User: The target is an HdeA/HdeB family protein from Roseivivax: MKTIWIATAACLGLAAPALAQSGADECGLQAEIVMRVVEARQDGADAERALTDVVQGLSGEGEKYAETVPLMAEWIYSLDRDVLGPAIGEAWATQCAQM

My starting nanobody, numbered sequentially, is: EVQLQASGGGLVQAGGSLRLSCAASGRTSSILAMAWFRQAPGKEREFVTAIMMRISYTSYTDSVKGRFTISRDNAKNTVYLEMNSLKPEDTAVYYCATITGPPGPGLRDIRAYQYWGQGTQVTVSS

Backbone model:
Amino acid sequence: MKTIWIATAACLGLAAPALAQSGADECGLQAEIVMRVVEARQDGADAERALTDVVQGLSGEGEKYAETVPLMAEWIYSLDRDVLGPAIGEAWATQCAQM
Amino acid sequence: EVQLQASGGGLVQAGGSLRLSCAASGRTSSILAMAWFRQAPGKEREFVTAIMMRISYTSYTDSVKGRFTISRDNAKNTVYLEMNSLKPEDTAVYYCATITGPPGPGLRDIRAYQYWGQGTQVTVSS
């Protein structure tokens, strides 16, 4: 009499590998920065305050985008407030990647 | 849908001044920024200066800082370029341009601009 117990927890293969953010890192970083402008507006800042605060918060690789933030602020503050959300950052990244 | 009319170019001696104007018409409420670019003979069109239409922000290429001033009159949908201390190297056709859509590569990148004026010639003699 022999009973072999097989552990049934074969994990299906790993979740899709976490892809390194390679060539999309610049567009992704810019999208993160534009979302800081969105959040500043949602928190009640006017466009010039958002510009100032977001630029002052840039660090590392983000610092090279300091001259892009004014354009982000101009754009974000031209939108209706009810369209503000994560889709804004996605729209930026899509536009960026097409260049 | 946006039309731009540039004017004010001409011939001036080195050290002189000119004032350029760029009037926008059409869907002007969609304009985020207006800029001046210039193209000297045999060279590529290059960024000179830009101004945001709502927030208080301007940008200048290094070679014109302190000599050129961009300003706007939103009631007239017009931007101005005051050019002082002109040098022969400033000789070029000056084009105004606008950003109207979601911005892409940035304020100084020519690919960000959707609508262009016909240009106005500036000639600076020595």
């Amino acid at each position: 009499m022999k009973t072999i117990w097989i552990a049934t927890a074969a994990c299906l293969g790993l979740a899709a590998p976490a892809l390194a953010q390679s060539g999309a890192d610049e567009c992704g970083l810019q999208a993160e920065i534009v979302m800081r402008v969105v959040e500043a507006r949602q928190d009640g800042a006017d466009a010039e305050r958002a510009l100032t605060d977001v630029v002052q918060g840039l660090s590392g690789e983000g610092e090279k985008y300091a001259e892009t933030v004014p354009l982000m602020a101009e754009w974000i503050y031209s939108l209706d407030r009810d369209v503000l959300g994560p889709a804004i950052g996605e729209a930026w990244a899509t536009q960026c990647a097409q260049m | 849908e946006v039309q731009l009319q540039a004017s004010g170019g001409g011939l001036v001696q080195a050290g002189g001044s000119l004032r350029l104007s760029c009037a926008a018409s059409g869907r002007t409420s969609s304009i985020l920024a207006m800029a001046w670019f210039r193209q000297a003979p045999g060279k590529e069109r290059e960024f000179v200066t830009a101004i945001m239409m709502r927030i208080s922000y301007t940008s200048y290429t290094d070679s014109v800082k302190g000599r050129f001033t961009i300003s706007r009159d939103n009631a007239k949908n017009t931007v101005y370029l005051e050019m002082n201390s002109l040098k022969p190297e400033d000789t070029a056709v000056y084009y105004c341009a606008t950003i109207t859509g979601p911005p892409g590569p940035g304020l100084r990148d020519i690919r960000a601009y959707q609508y262009w004026g016909q240009g106005t010639q500036v000639t600076v003699s020595s």

Model: The structures and outcomes that follow are model predictions, plausible but untested by experiment.

User: I'm worried Met52Lys/Arg54Tyr/Ile55Leu might wreck binding. Should I be?

Model: Yes, predicted binding is far worse. In the starting CDR2 loop, Met52 rests against target Pro70, Leu71 and Glu74, Arg54 forms a salt bridge with Glu74, and Ile55 touches Ala47 and Pro70. The variant has no reliable docked position, so the responsible substitution is unclear.

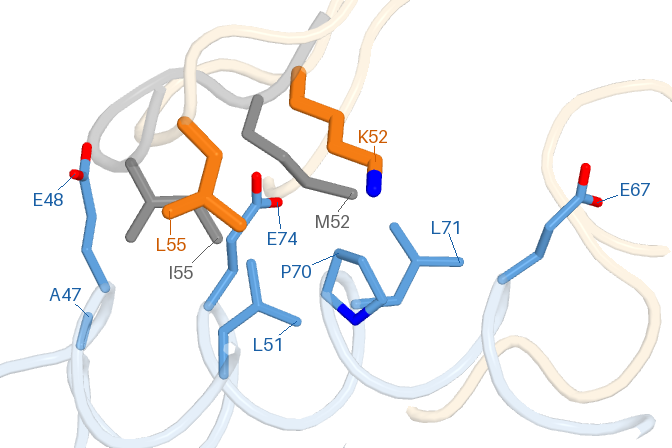
Ile55Leu and Met52Lys near target Pro70, Leu71 and Glu74, with old side chains gray, new ones orange and target residues blue. The close-ups each come from a single predicted structure, whose polar contacts are dashed; the discussion ignores those that don't recur across predictions.

User: Would I regret ordering Pro103Leu?

Model: No, predicted binding improves greatly, making this the working design. In CDR3, proline lies against target Leu71, Trp75 and Trp92, whereas leucine meets Trp92, Gln95, Cys96 and Met99. Its longer reach probably suits this largely hydrophobic patch. Binder Leu107 also gains a backbone hydrogen bond with target Glu67.

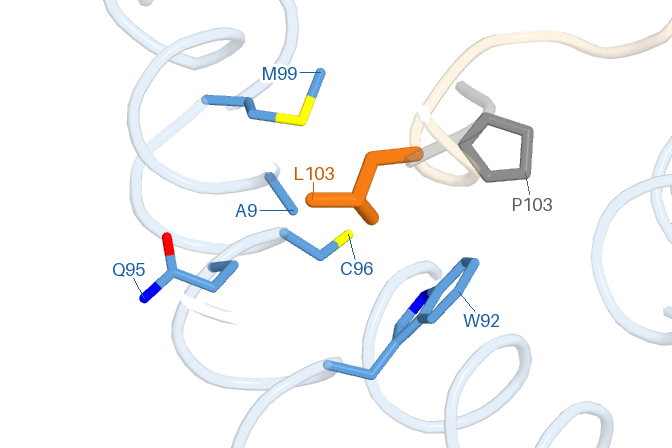
Pro103Leu by target Trp92, Gln95, Cys96 and Met99, with the old binder overlaid on the new pose.

User: Does Leu32His/Ile55Phe bind more tightly than the working design?

Model: No, it is predicted to be much weaker. In CDR1, histidine hydrogen-bonds to target Glu74 but loses leucine's contact with Trp75. Phe55 touches Glu74, giving up isoleucine's backbone hydrogen bond to it and the packing against Ala47 and Pro70. Either substitution could be costly.

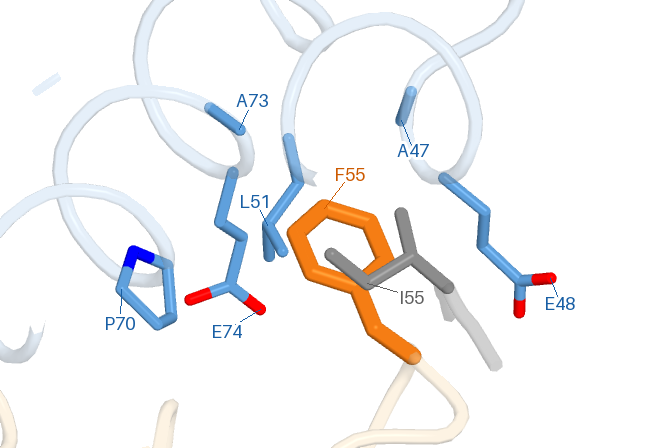
Ile55Phe near target Ala47, Pro70 and Glu74.

User: Should I worry about Arg108Ser?

Model: Yes, binding is predicted to worsen. Arginine lies against target Glu67 and forms a salt bridge with it. Serine offers hydrogen bonds instead, which apparently cannot replace the larger side chain's contact.

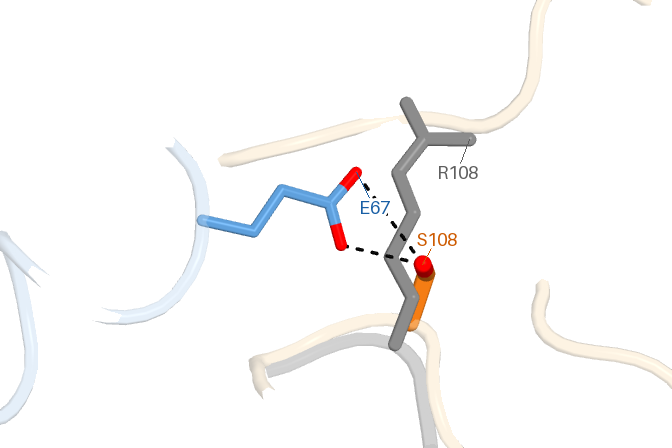
Arg108Ser beside target Glu67.

User: Is Ile55Trp an order I'd regret?

Model: Probably; predicted binding falls sharply. Isoleucine fits against target Ala47 and Pro70 while its backbone bonds to Glu74. With tryptophan, no convincing complex emerges, suggesting too little room for its double ring.

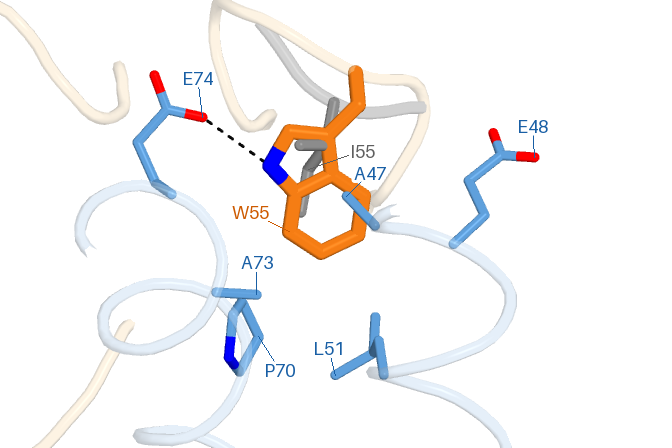
Ile55Trp near target Ala47, Pro70 and Glu74.

User: Is Ile99Trp/Gly106Lys a tighter binder?

Model: No, it is predicted to be far weaker. Binder Ile99 touches target Leu71, and Gly106 skims Glu67, Thr68 and Leu71. Both substitutions add bulk and may crowd that surface, but the docking is too uncertain to show how.

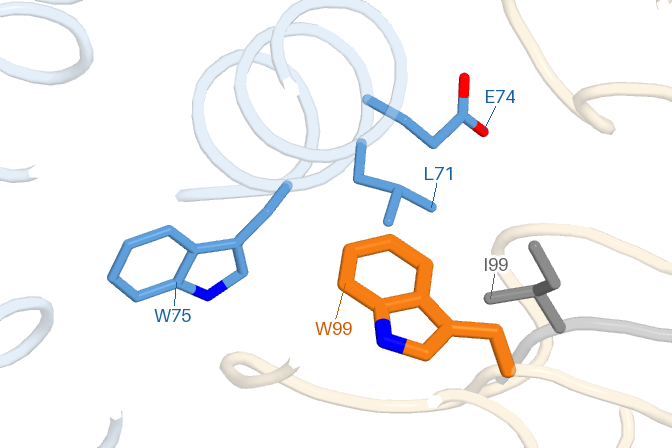
Ile99Trp near target Leu71, Glu74 and Trp75.

User: Could Leu32Asn wreck binding?

Model: Yes, the model predicts a large loss. Asparagine keeps leucine's contact with target Glu74 but, like histidine, loses Trp75. This position probably needs a hydrophobic side chain to cover the tryptophan.

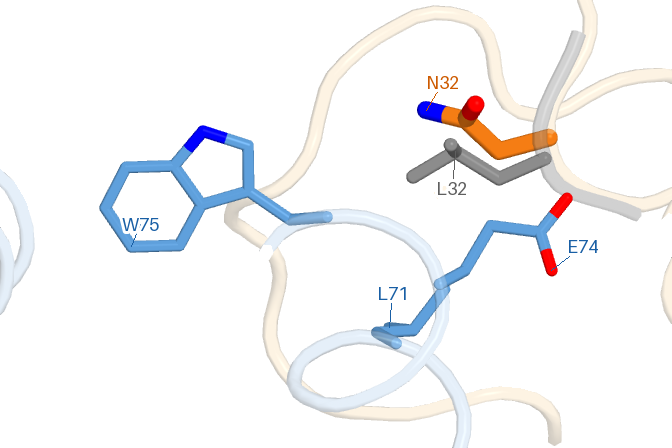
Leu32Asn near target Glu74 and Trp75.

User: Would I be sorry to order Ser56Asp/Leu103Pro?

Model: Probably; computed binding is far worse. Restoring proline gives up target Gln95, Cys96 and Met99 at position 103, undoing the earlier gain. Asp56 also loses serine's backbone hydrogen bond to target Glu48, perhaps through repulsion between the acids, though its share of the loss is unknown.

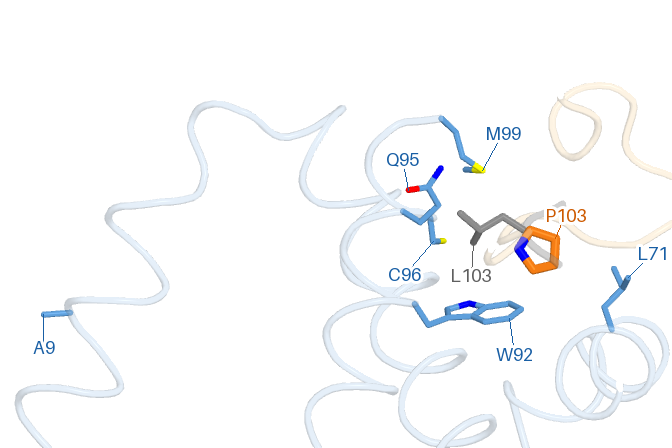
Leu103Pro near target Leu71, Trp92, Gln95, Cys96 and Met99.

User: Does Arg54Tyr/Arg108Tyr hold the target more tightly?

Model: No, predicted binding is essentially unchanged. The salt bridges to target Glu74 and Glu67 disappear. However, Tyr54 keeps the backbone bond to Glu74, bonds to the backbone of target Tyr77, and lies against Tyr77 and Ser78, while Tyr108 still touches Glu67. This packing may compensate. The working design keeps both arginines.

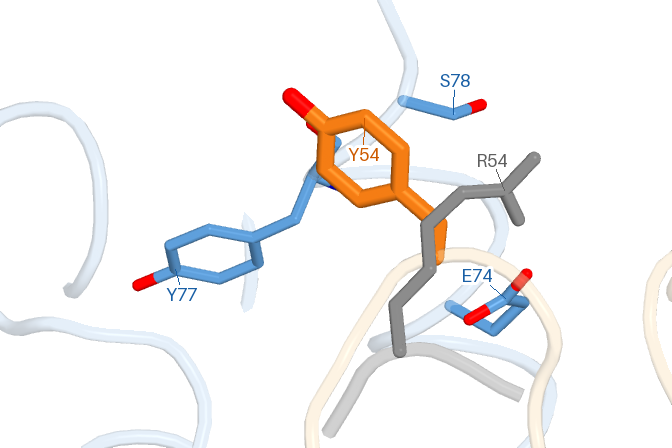
Arg54Tyr by target Glu74, Tyr77 and Ser78.

User: Is Ile99Leu cause for worry?

Model: No, it seems to leave predicted binding alone. Both isomers make hydrophobic contact with target Leu71. Binder Leu107 loses its backbone bond to target Glu67, but new contacts elsewhere may offset that. Ile99 stays.

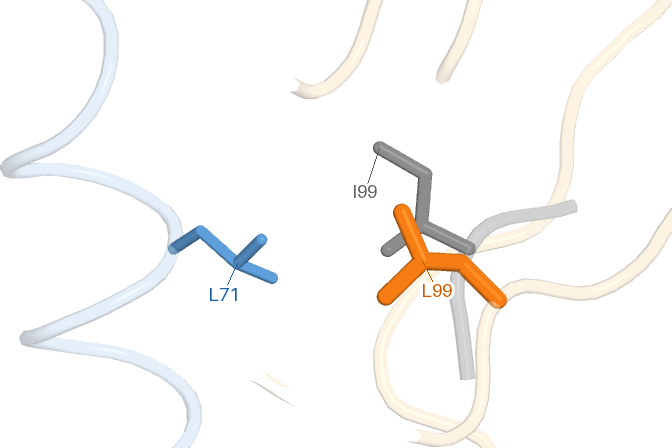
Ile99Leu beside target Leu71.

User: Might I regret Met52Thr/Met53Ala?

Model: No, predicted binding improves, and this becomes the working design. Thr52 keeps methionine's contact with target Glu74 but releases Pro70 and Leu71. Position 53, previously only grazing Glu74, now hydrogen-bonds to it through the backbone, and binder Ile55 gains contact with Ala73 and Glu74. Together, the smaller side chains may let CDR2 settle closer to the helix.

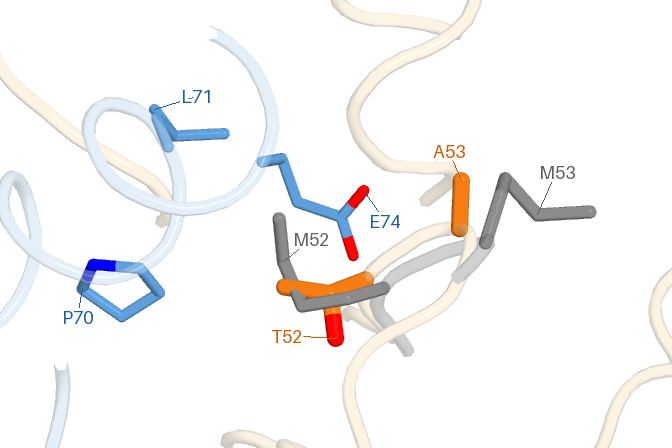
Met52Thr/Met53Ala near target Pro70, Leu71 and Glu74.

User: Does Leu107Met bind more tightly than that?

Model: No, it is predicted to bind about equally. Methionine preserves the backbone bond to target Glu67 and the contact with Leu71, and adds Pro70. Either hydrophobic side chain seems to serve, and Leu107 stays.

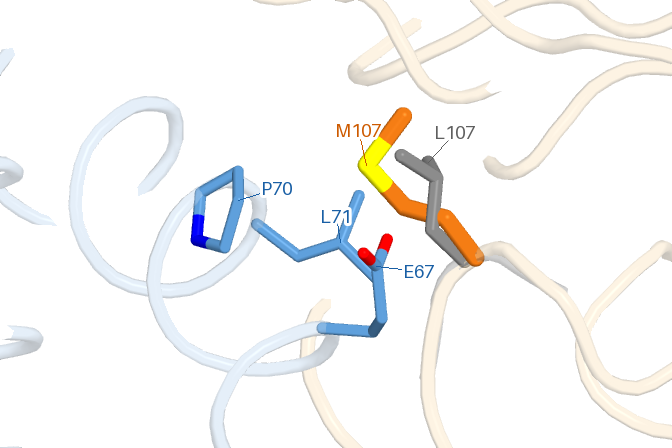
Leu107Met by target Glu67, Pro70 and Leu71.

User: I'm uneasy about Tyr57Phe/Gly106Tyr. Should I be?

Model: Yes, binding is expected to weaken. Phe57 lacks the hydroxyl for a hydrogen bond to target Glu67 and also loses Leu51. Tyr106 reaches target Tyr65, while binder Leu103 loses Cys96 and Met99. Bulk in place of glycine may displace CDR3, though either substitution could be responsible.

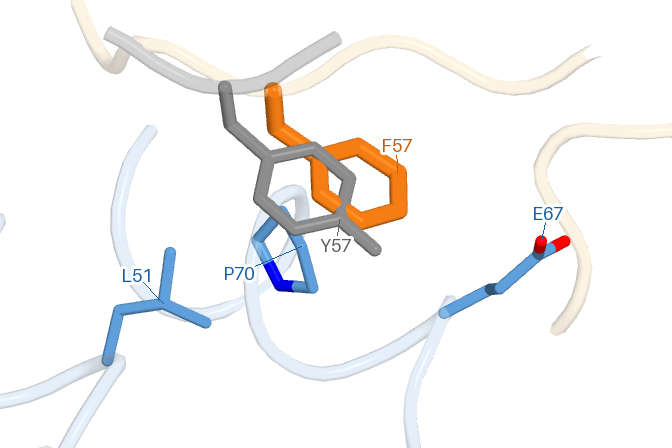
Tyr57Phe near target Leu51, Glu67 and Pro70.

User: Would Ser56Tyr/Leu107Ile be a regrettable order?

Model: Not really; predicted binding is about the same, so neither is kept. Tyr56 makes a backbone bond to target Glu48, which serine now only brushes. Ile107 retains leucine's contacts with Glu67 and Leu71. Binder Tyr57 loses its bond to Glu67, so that bond appears dispensable here.

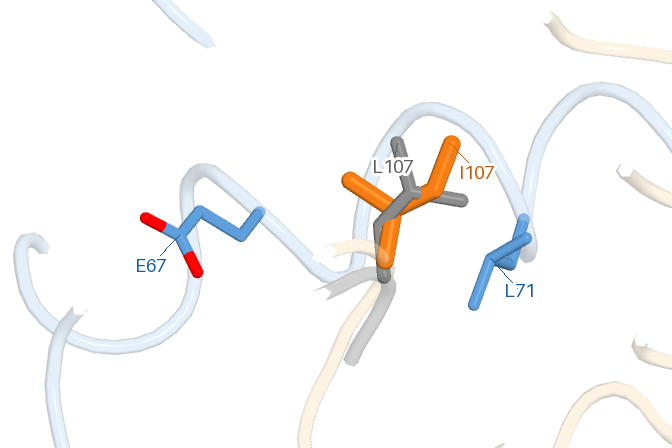
Leu107Ile by target Glu67 and Leu71.

User: Does Leu107Arg tighten binding?

Model: No, predicted binding is much weaker. Arginine gains a salt bridge with target Glu67 and still touches Leu71, but the backbone bond to Glu67 disappears, as does binder Tyr57's bond. Other variants tolerate each loss separately, so the trouble may be their combination, or a charge beside hydrophobic Leu71.

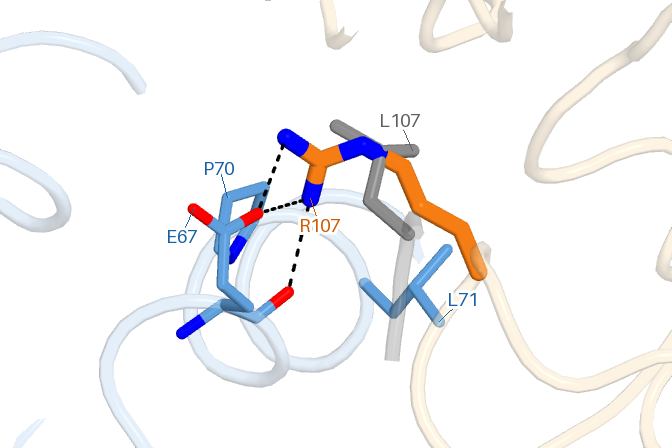
Leu107Arg by target Glu67, Pro70 and Leu71.

User: Should I fear for binding with Ser56Tyr/Gly106Arg/Arg108Met?

Model: Yes, the prediction is far worse. Tyr56, like serine, only grazes target Glu48. Arg106 adds little to glycine's glancing contacts beyond brushing Lys64, and Met108 loses arginine's hold on Glu67. Binder Leu103 also leaves Trp92 and Cys96. CDR3 may be unseated, but no single cause is isolated.

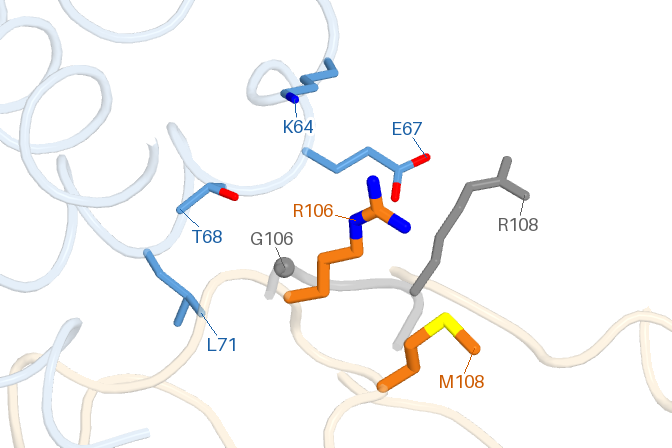
Gly106Arg and Arg108Met near target Lys64, Glu67, Thr68 and Leu71.

User: Is Met34Thr/Ser56Arg/Gly101Asn something I'd regret ordering?

Model: No, predicted binding improves, and all three enter the working design. Where serine scarcely meets target Glu48, Arg56 lies against it and forms a backbone hydrogen bond. Opposite charges may help, although no salt bridge appears. Binder positions 34 and 101 make no lasting target contact before or after, but could affect loop shape, so the credit cannot be assigned.

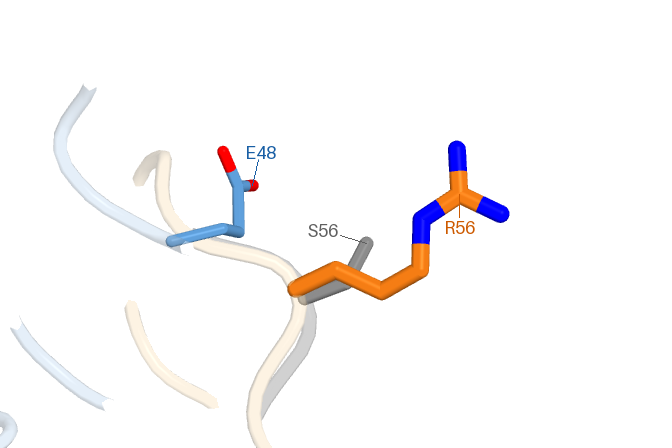
Ser56Arg beside target Glu48.

User: Does Ala53Ile/Arg56Lys/Pro102Val bind more tightly than the working design?

Model: No, it is predicted to be far weaker. Ile53 keeps the backbone bond to target Glu74, and Val102 adds Leu71 to proline's contacts with Trp75 and Trp92. Lys56 loses arginine's bond and close contact with Glu48. Losing proline's rigidity could also matter, but the contacts do not fully explain so large a drop.

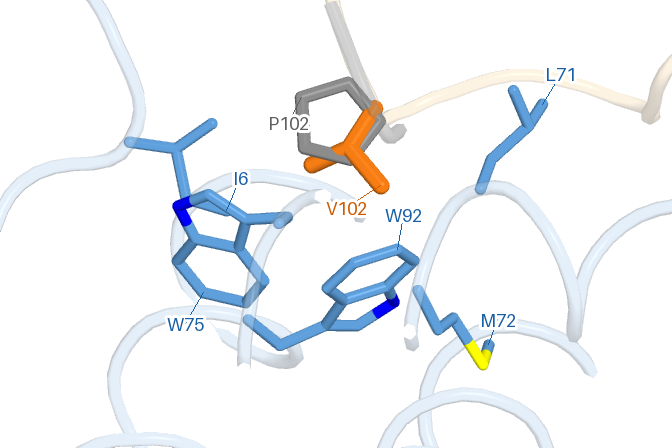
Pro102Val near target Leu71, Trp75 and Trp92, with the old binder overlaid on the new pose.

User: Which design is best overall?

Model: The one carrying Met34Thr/Met52Thr/Met53Ala/Ser56Arg/Gly101Asn/Pro103Leu, which has a confidently modelled interface and is predicted to bind far better than the start: EVQLQASGGGLVQAGGSLRLSCAASGRTSSILATAWFRQAPGKEREFVTAITARIRYTSYTDSVKGRFTISRDNAKNTVYLEMNSLKPEDTAVYYCATITNPLGPGLRDIRAYQYWGQGTQVTVSS

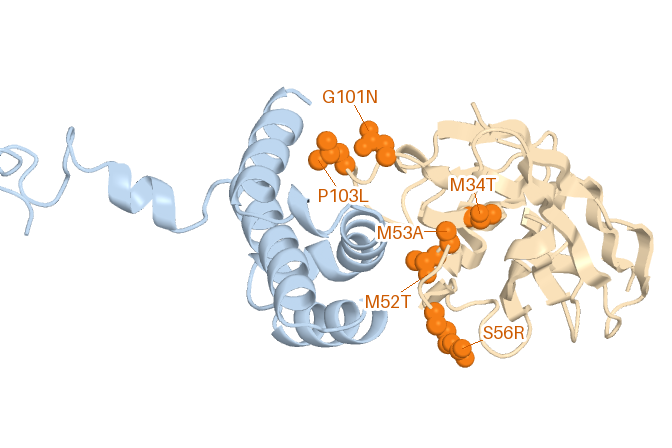
The final complex, with the target pale blue, the binder pale orange and side chains that differ from the start as orange spheres.

User: What does this target want from a binder?

Model: The predictions favor hydrophobic cover for its nonpolar patches. The clearest cases are binder Leu103 against target Trp92, Gln95, Cys96 and Met99, and binder Leu32 against Trp75. Binder Pro102 touches both tryptophans. Around target Leu71, binder position 99 accepts isoleucine or leucine, and 107 accepts leucine, methionine or isoleucine.

The target's glutamates are met largely through hydrogen bonds. Glu74 bonds to the backbone of binder residues 53 to 55, with the small Thr52/Ala53 pair favored and isoleucine the best option tried at 55. Glu48 meets binder Arg56, favored as part of a group. Glu67 engages binder Tyr57, Ser59, the Leu107 backbone and Arg108. Tyrosines at 54 and 108 are tolerated together, so salt bridges there seem replaceable.

The predictions argue against asparagine at 32, tryptophan at 55, proline at 103, arginine at 107 and serine at 108. Every variant replacing Gly106 with a large residue also fares worse, though always alongside other substitutions, so glycine is the safer choice.